Designing a minibinder for bacterial methylenetetrahydrofolate reductase

This site on bacterial methylenetetrahydrofolate reductase posed a mixed chemical problem. Its strands offered backbone groups needing hydrogen-bond partners and nonpolar side chains needing cover, while the flanking helices presented basic residues on one side and acidic ones on the other.

Target sequence: MANPFADPFDYRVTRLSKKVAAGAEFVQTQCIYNLKRFKEWVNRVRERGLDKKVYILGGVTPLKSARMAEYMSKQVAGMDVPDDIIDRMKGVEPKEQRREGIKIAVETIMALKYMEGVHGVHIMAIEWEDIVPQIVEEAGLYPRPKTSEE

Starting binder, 92 residues: MSIYEKLNMPPSRLKLILEDLLKKYTLEELERMSKEELQRLVLERFFHVFDFGKEAMEIFKRGIEEGLWEIEFDEDEDDGDIVFRRKKKKRR

Structure prediction before any mutation:
């Protein structure tokens, strides 16, 4: 997700307003790694009352490795992966990076649960779809994916 | 219409999704899919939705299954939103 404060123009709030005016009922945001900046965007969304007019689903993509974190930061335009997230992933052994990525994803979901103006999450699992039930379970989300019902 | 035009995502995000899809599907298979089929595949495979209350989730999921949403993937590199609107009724 692009940082709404990285541009001298508060452009993303205005774009959401136009989407709502055009009849948007649900919006899934870009993947969130910078919770501070996302909260700032949500605050502005709420100041305009847009959170009462559209369901906002915050995006979460679990990071499989430090290499993936760097790829998301450097190669995916508009993706704001803070240095502390990248450093956190690099700070564990490669064999522990998958677990660290799960921890970050669960922490993000828990923060979004308590963020007024955010109505849910969408988990985007790139080459890691089998991890979704575990993240769902650890974050206490309902309903769980069907594969977790076994 | 090309896969890129059907999904209308920021190019760097689209590349990531396509690299994953091509591990299971051939390019020919993906190109044969309609816009609606391809959008549904991407949403069902990659975007697992959970709301913080049950009722909104039911409405959203039913709309996906019944094809009731007009779905717009935002092409803006800095935005990246996926927008869901109810389809307009067809003229009789």
């Amino acid at each position: 997700m692009a940082n709404p404060f990285a541009d001298p123009f508060d452009y993303r709030v205005t774009r959401l307003s136009k989407k709502v005016a055009a009849g948007a009922e649900f919006v899934q945001t870009q993947c969130i790694y910078n919770l501070k900046r996302f909260k700032e965007w949500v605050n502005r969304v709420r100041e305009r009352g847009l959170d009462k007019k559209v369901y906002i689903l915050g995006g979460v993509t679990p990071l499989k490795s430090a290499r993936m974190a760097e790829y998301m930061s450097k190669q995916v335009a508009g993706m704001d992966v803070p240095d502390d997230i990248i450093d956190r992933m690099k700070g564990v052994e490669p064999k522990e990076q998958r677990r660290e990525g799960i921890k970050i994803a669960v922490e993000t979901i828990m923060a979004l649960k308590y963020m007024e103006g955010v109505h849910g999450v969408h988990i985007m699992a790139i080459e890691w779809e089998d991890i979704v039930p575990q993240i769902v379970e650890e974050a206490g989300l309902y309903p769980r994916p069907k594969t977790s019902e076994e | 219409m090309s896969i890129y035009e059907k999904l209308n995502m920021p190019p760097s995000r689209l590349k990531l999704i396509l690299e994953d899809l091509l591990k299971k599907y051939t390019l020919e298979e993906l190109e044969r899919m309609s816009k609606e089929e391809l959008q549904r595949l991407v949403l069902e495979r990659f975007f697992h939705v959970f709301d913080f209350g049950k009722e909104a989730m039911e409405i959203f999921k039913r709309g996906i299954e019944e094809g009731l949403w007009e779905i717009e993937f935002d092409e803006d590199e800095d935005d990246g939103d996926i927008v869901f609107r109810r389809k307009k009724k067809k003229r009789r």

All structures and binding effects described here were computed, not measured. Each variant was built on and compared with the reference, the best design up to that point.

1. In F46H+D51P, binder F46 had made a backbone hydrogen bond with target A125, and D51 had grazed target H119 and G120. The predicted effect on binding was favorable, and both mutations entered the reference. H46 lay against target I126 and hydrogen-bonded to E129, while P51 remained peripheral. Histidine plausibly suited this acidic edge, although proline may also have helped by stiffening the backbone.

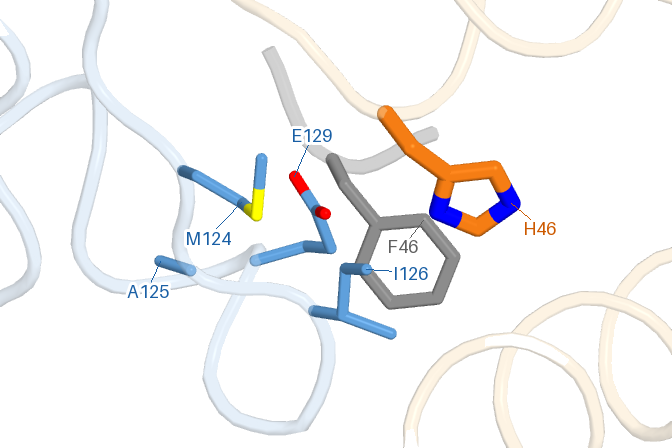
F46H beside target M124, A125, I126 and E129, with the old side chain gray, the new one orange and target residues blue. Dashes in these pictures mark polar contacts in a single prediction; only those that persist from model to model count as bonds in the text.

2. A56W+R85N changed a helix alanine resting on target F26 and Y55 and a strand arginine touching target G23. The predicted effect was weaker binding, so the reference stayed. W56 also reached target L57 and H119, bonding to the latter's backbone, and N85 bonded to the backbone of target A24. These added contacts did not explain the decline.

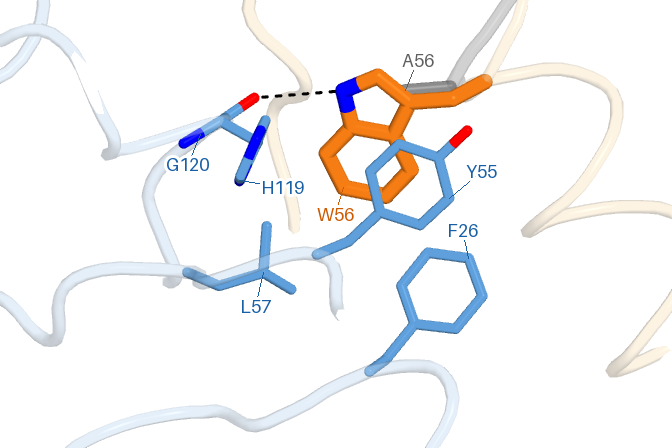
A56W with target F26, Y55, L57 and H119.

3. I82A+R85E altered binder I82, which met target Q28 through both backbone and side chain, and R85, next to target G23. The computed verdict was strongly unfavorable, and the pair was discarded. A82 kept only the backbone bond, E85 shifted to target A24, and binder H46 lost target I126 and E129. Reduced packing or the charge reversal could have been responsible.

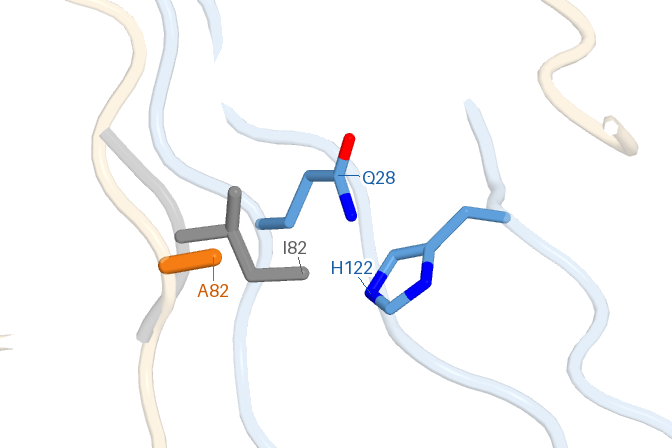
I82A with target Q28 and H122.

4. I17M+D74H replaced a helix residue touching target I126 and an aspartate salt-bridged to target R15 and K19. The predicted call was neutral, leaving the reference unchanged. M17 settled on target M124, and H74 leaned on K19 without the salt bridges. Those bridges may have been dispensable, or their loss offset.

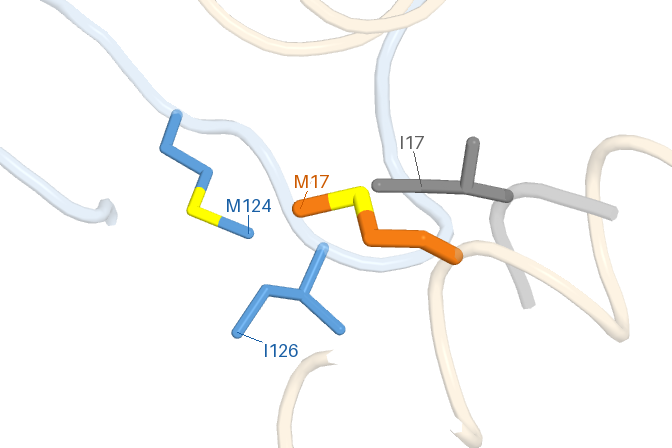
I17M with target M124 and I126.

5. In L16F+E77S, binder L16 had rested on target I126, and loop residue E77 had barely reached target A77. Binding was expected to be neither stronger nor weaker, and neither mutation was kept. F16 spread across target Y71, M72 and I126, and S77 touched target R15, but binder D76 lost its salt bridge to that arginine. There was apparently room for a ring, without net benefit.

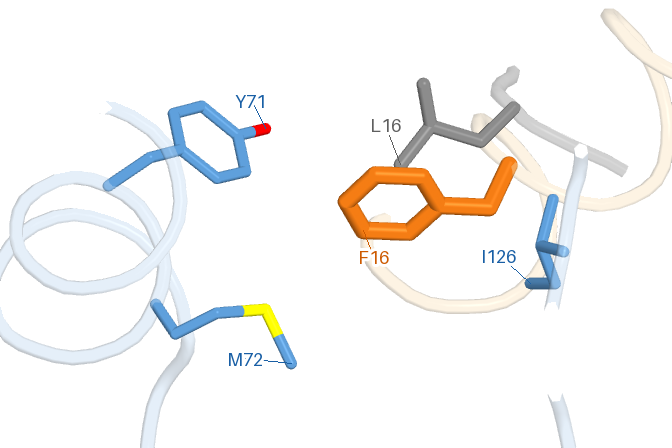
L16F with target Y71, M72 and I126, the old binder laid onto the new pose.

6. F47L+I82Y changed strand residues that had covered target H122 and M124, and target Q28, respectively. The modelled verdict was unfavorable, and the reference stood. L47 found no stable partner, while Y82 kept the backbone bond and moved its side chain onto H122. Binder H46 again lost target I126 and E129. Leucine perhaps lacked the reach of phenylalanine, though tyrosine could also have disturbed the fit.

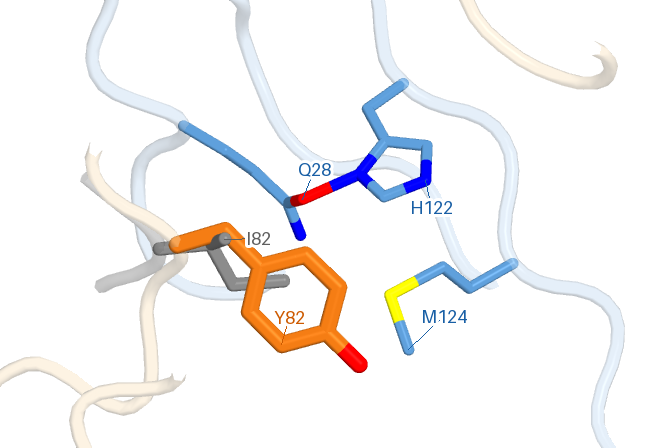
I82Y with target Q28, H122 and M124.

7. P51K+E65N replaced the proline skirting target H119 and G120 and a glutamate near the like-charged target E149. The predicted effect was strongly unfavorable, so both were dropped. K51 touched target L141 and N65 made no lasting contact, while binder F52 lost target V118 and H46 lost its bond to target E129. Removing proline may have loosened this stretch of backbone.

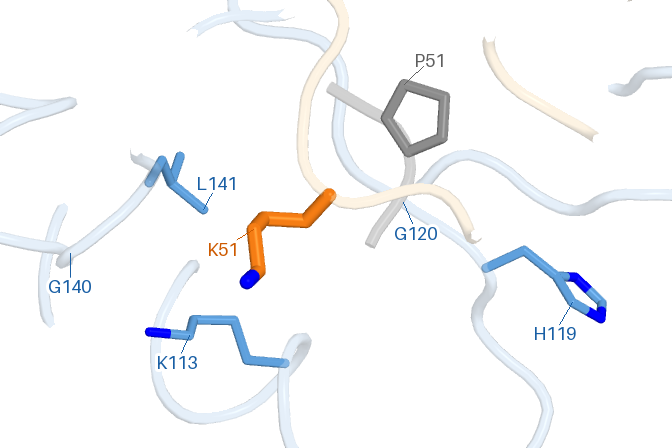
P51K with target H119, G120 and L141.

8. F50M+F84M exchanged two strand aromatics: F50 had lain among target V121, I123, V136, L141 and R144, and F84 against target F26 and Q28. The computed result was weaker binding, and the variant was set aside. Both backbones stayed paired, but M50 no longer packed against V121 and I123, nor M84 against Q28. Flexible methionines probably filled these surfaces less well than rings.

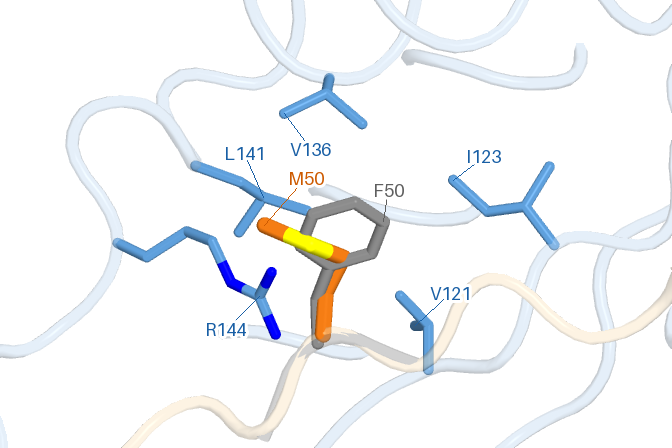
F50M with target V121, I123, V136, L141 and R144.

9. In R13Q+H48F, binder R13 had touched target M124, while H48 had paired with target I123, packed against it and V132, and hydrogen-bonded to E129. The computed verdict was neutral, and the reference was retained. Q13 added a bond to target Q30, and F48 preserved the pairing and packing but merely touched E129. Either ring seemed acceptable at position 48.

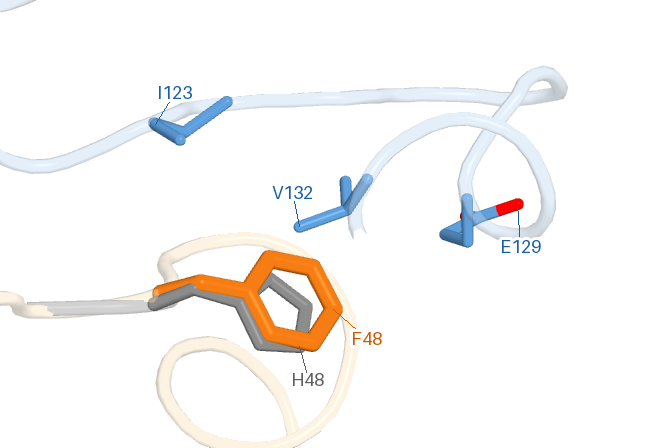
H48F with target I123, E129 and V132.

10. G53K+E77P changed two loop residues, a glycine with no persistent target contact and the glutamate brushing target A77. The predicted call was favorable, and this became the reference. K53 still had no partner, and P77 only skimmed target Q30, A77 and G78. The contacts did not account for the gain, though both mutations could have restricted loop motion.

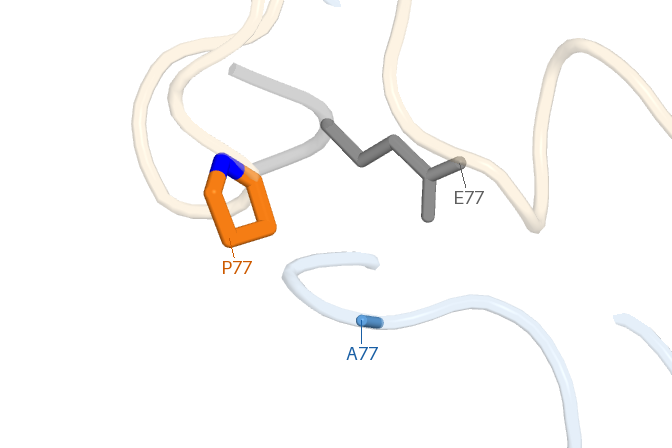
E77P with target A77.

11. S12D+F84Y altered a helix serine grazing target Q75 and V76 and the phenylalanine lying on target F26 and Q28. Binding was expected to strengthen, and both mutations were carried forward. D12 packed against V76 and hydrogen-bonded to the backbone of target A77. Y84 kept the ring contacts and added a hydrogen bond to Q28. Each apparently satisfied a nearby polar group, but their contributions were not separated.

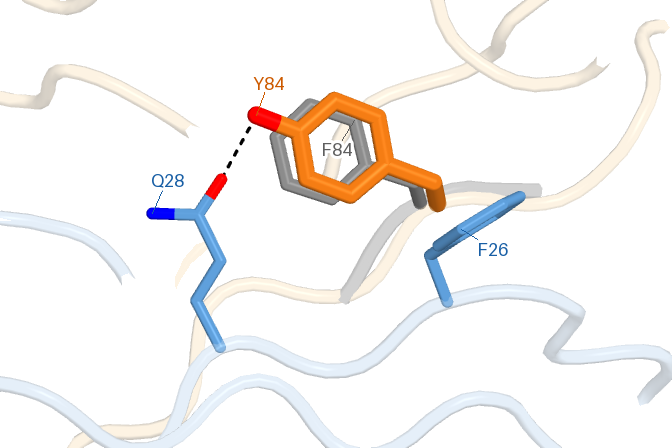
F84Y with target F26 and Q28.

12. F50G+P51I removed the ring seated among target I123, V132, V136 and L141, along with the proline near target L57, H119 and G120. The modelled verdict was unfavorable, and neither was adopted. G50 retained only its backbone bond to target V121, while I51 packed against target F26 and L57. That packing probably could not compensate for an emptied hydrophobic patch and a more flexible strand.

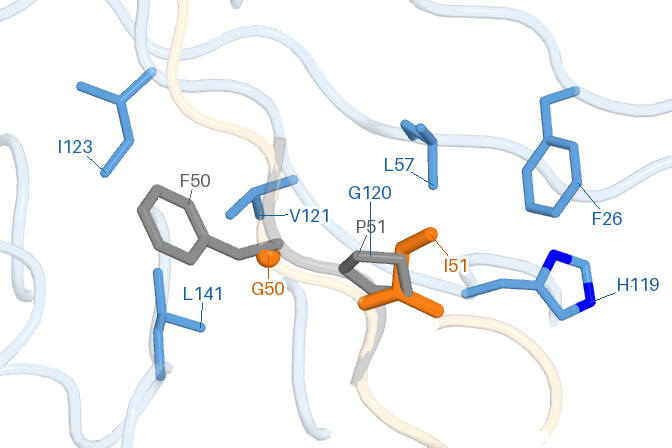
F50G+P51I with target F26, L57, V121, I123 and L141.

13. P77F+R85I replaced the proline on target A77 and the arginine on target G23. The predicted effect was unfavorable, so the reference held. F77 turned to target Y11 and I85 added target A24, but binder L16 and I17 lost target Y71 and M124. Changing the loop may have shifted the binder, or the loss of arginine may have mattered.

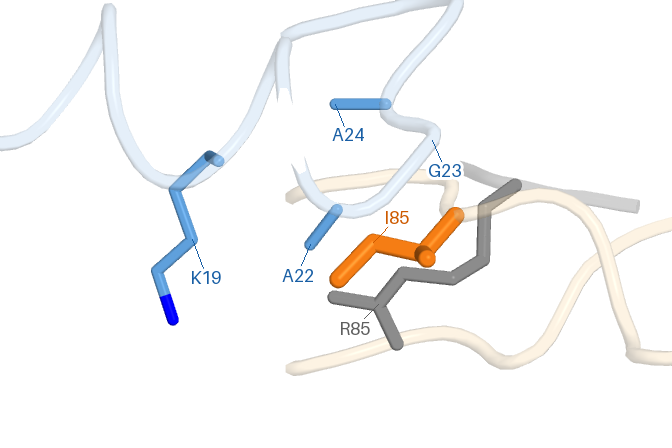
R85I with target K19, A22, G23 and A24.

14. P77D+Y84F changed the proline beside target A77 and removed the hydroxyl bonded to target Q28. Binding was predicted to become much weaker, and both were rejected. D77 formed a salt bridge with target R15 while binder D74 lost its own, suggesting an exchange of partners. F84 kept its packing without the side-chain bond. Losing loop rigidity, that bond, or both could explain the drop.

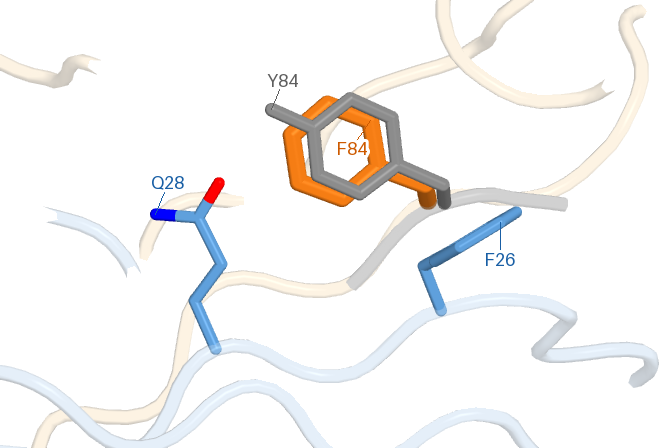
Y84F with target F26 and Q28.

15. R45Q+K54Q neutralized two helix residues, R45 just reaching target A125 and E129, and K54 just reaching target E150. The computed verdict was neutral, and the reference was kept. Q45 still grazed E129, and Q54 had no regular partner. These peripheral charges seemed to contribute little.

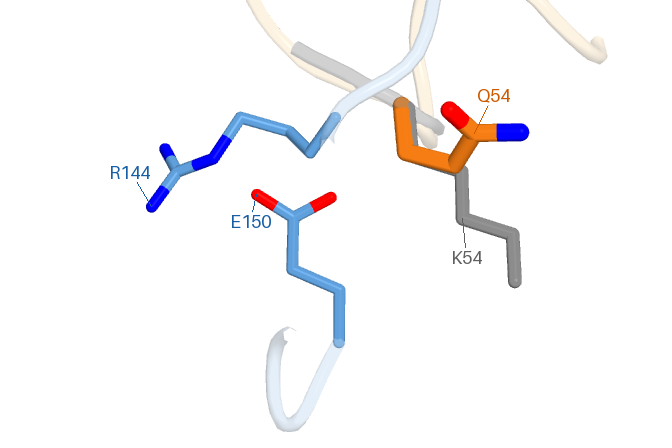
K54Q with target R144 and E150.

The best design was variant 11, carrying S12D+F46H+D51P+G53K+E77P+F84Y. It was predicted to bind far better than the start, with a confidently modelled interface.

Final sequence: MSIYEKLNMPPDRLKLILEDLLKKYTLEELERMSKEELQRLVLERHFHVFPFKKEAMEIFKRGIEEGLWEIEFDEDPDDGDIVYRRKKKKRR

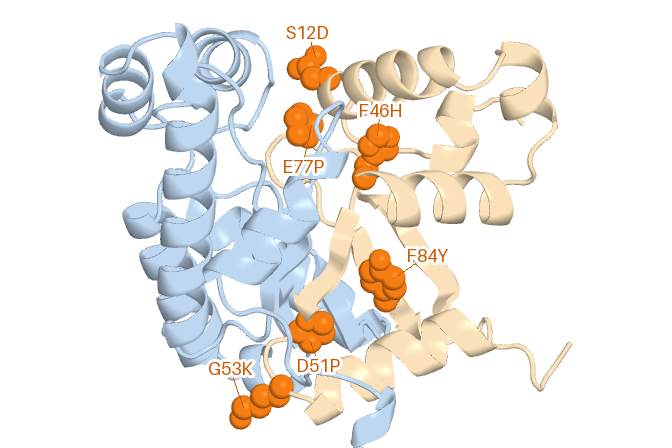
The final complex, with the target pale blue, the binder pale orange and side chains that differ from the start as orange spheres.

The predictions favored a binder that paired its backbone along two target segments, H119 to A125 and E25 to Q28, and covered them with large side chains. These were binder F47 on target H122 and M124, a ring at 48 on target I123 and V132, F50 and F52 around target L141, and I82 and Y84 on target Q28, with Y84 also covering F26. At the edges they favored hydrogen-bonding groups, with binder H46 facing target E129 and D12 facing the target A77 backbone. Binder acids at 74, 79 and 81 complemented target R15 and K19.

Because mutations came in pairs, individual preferences remained inferences. Still, the predictions argued against shrinking the side chains at binder positions 47, 50, 82 and 84, replacing R85, or removing the prolines at 51 and 77 once installed. Extra bulk or an additional salt bridge did not by itself signal a better design.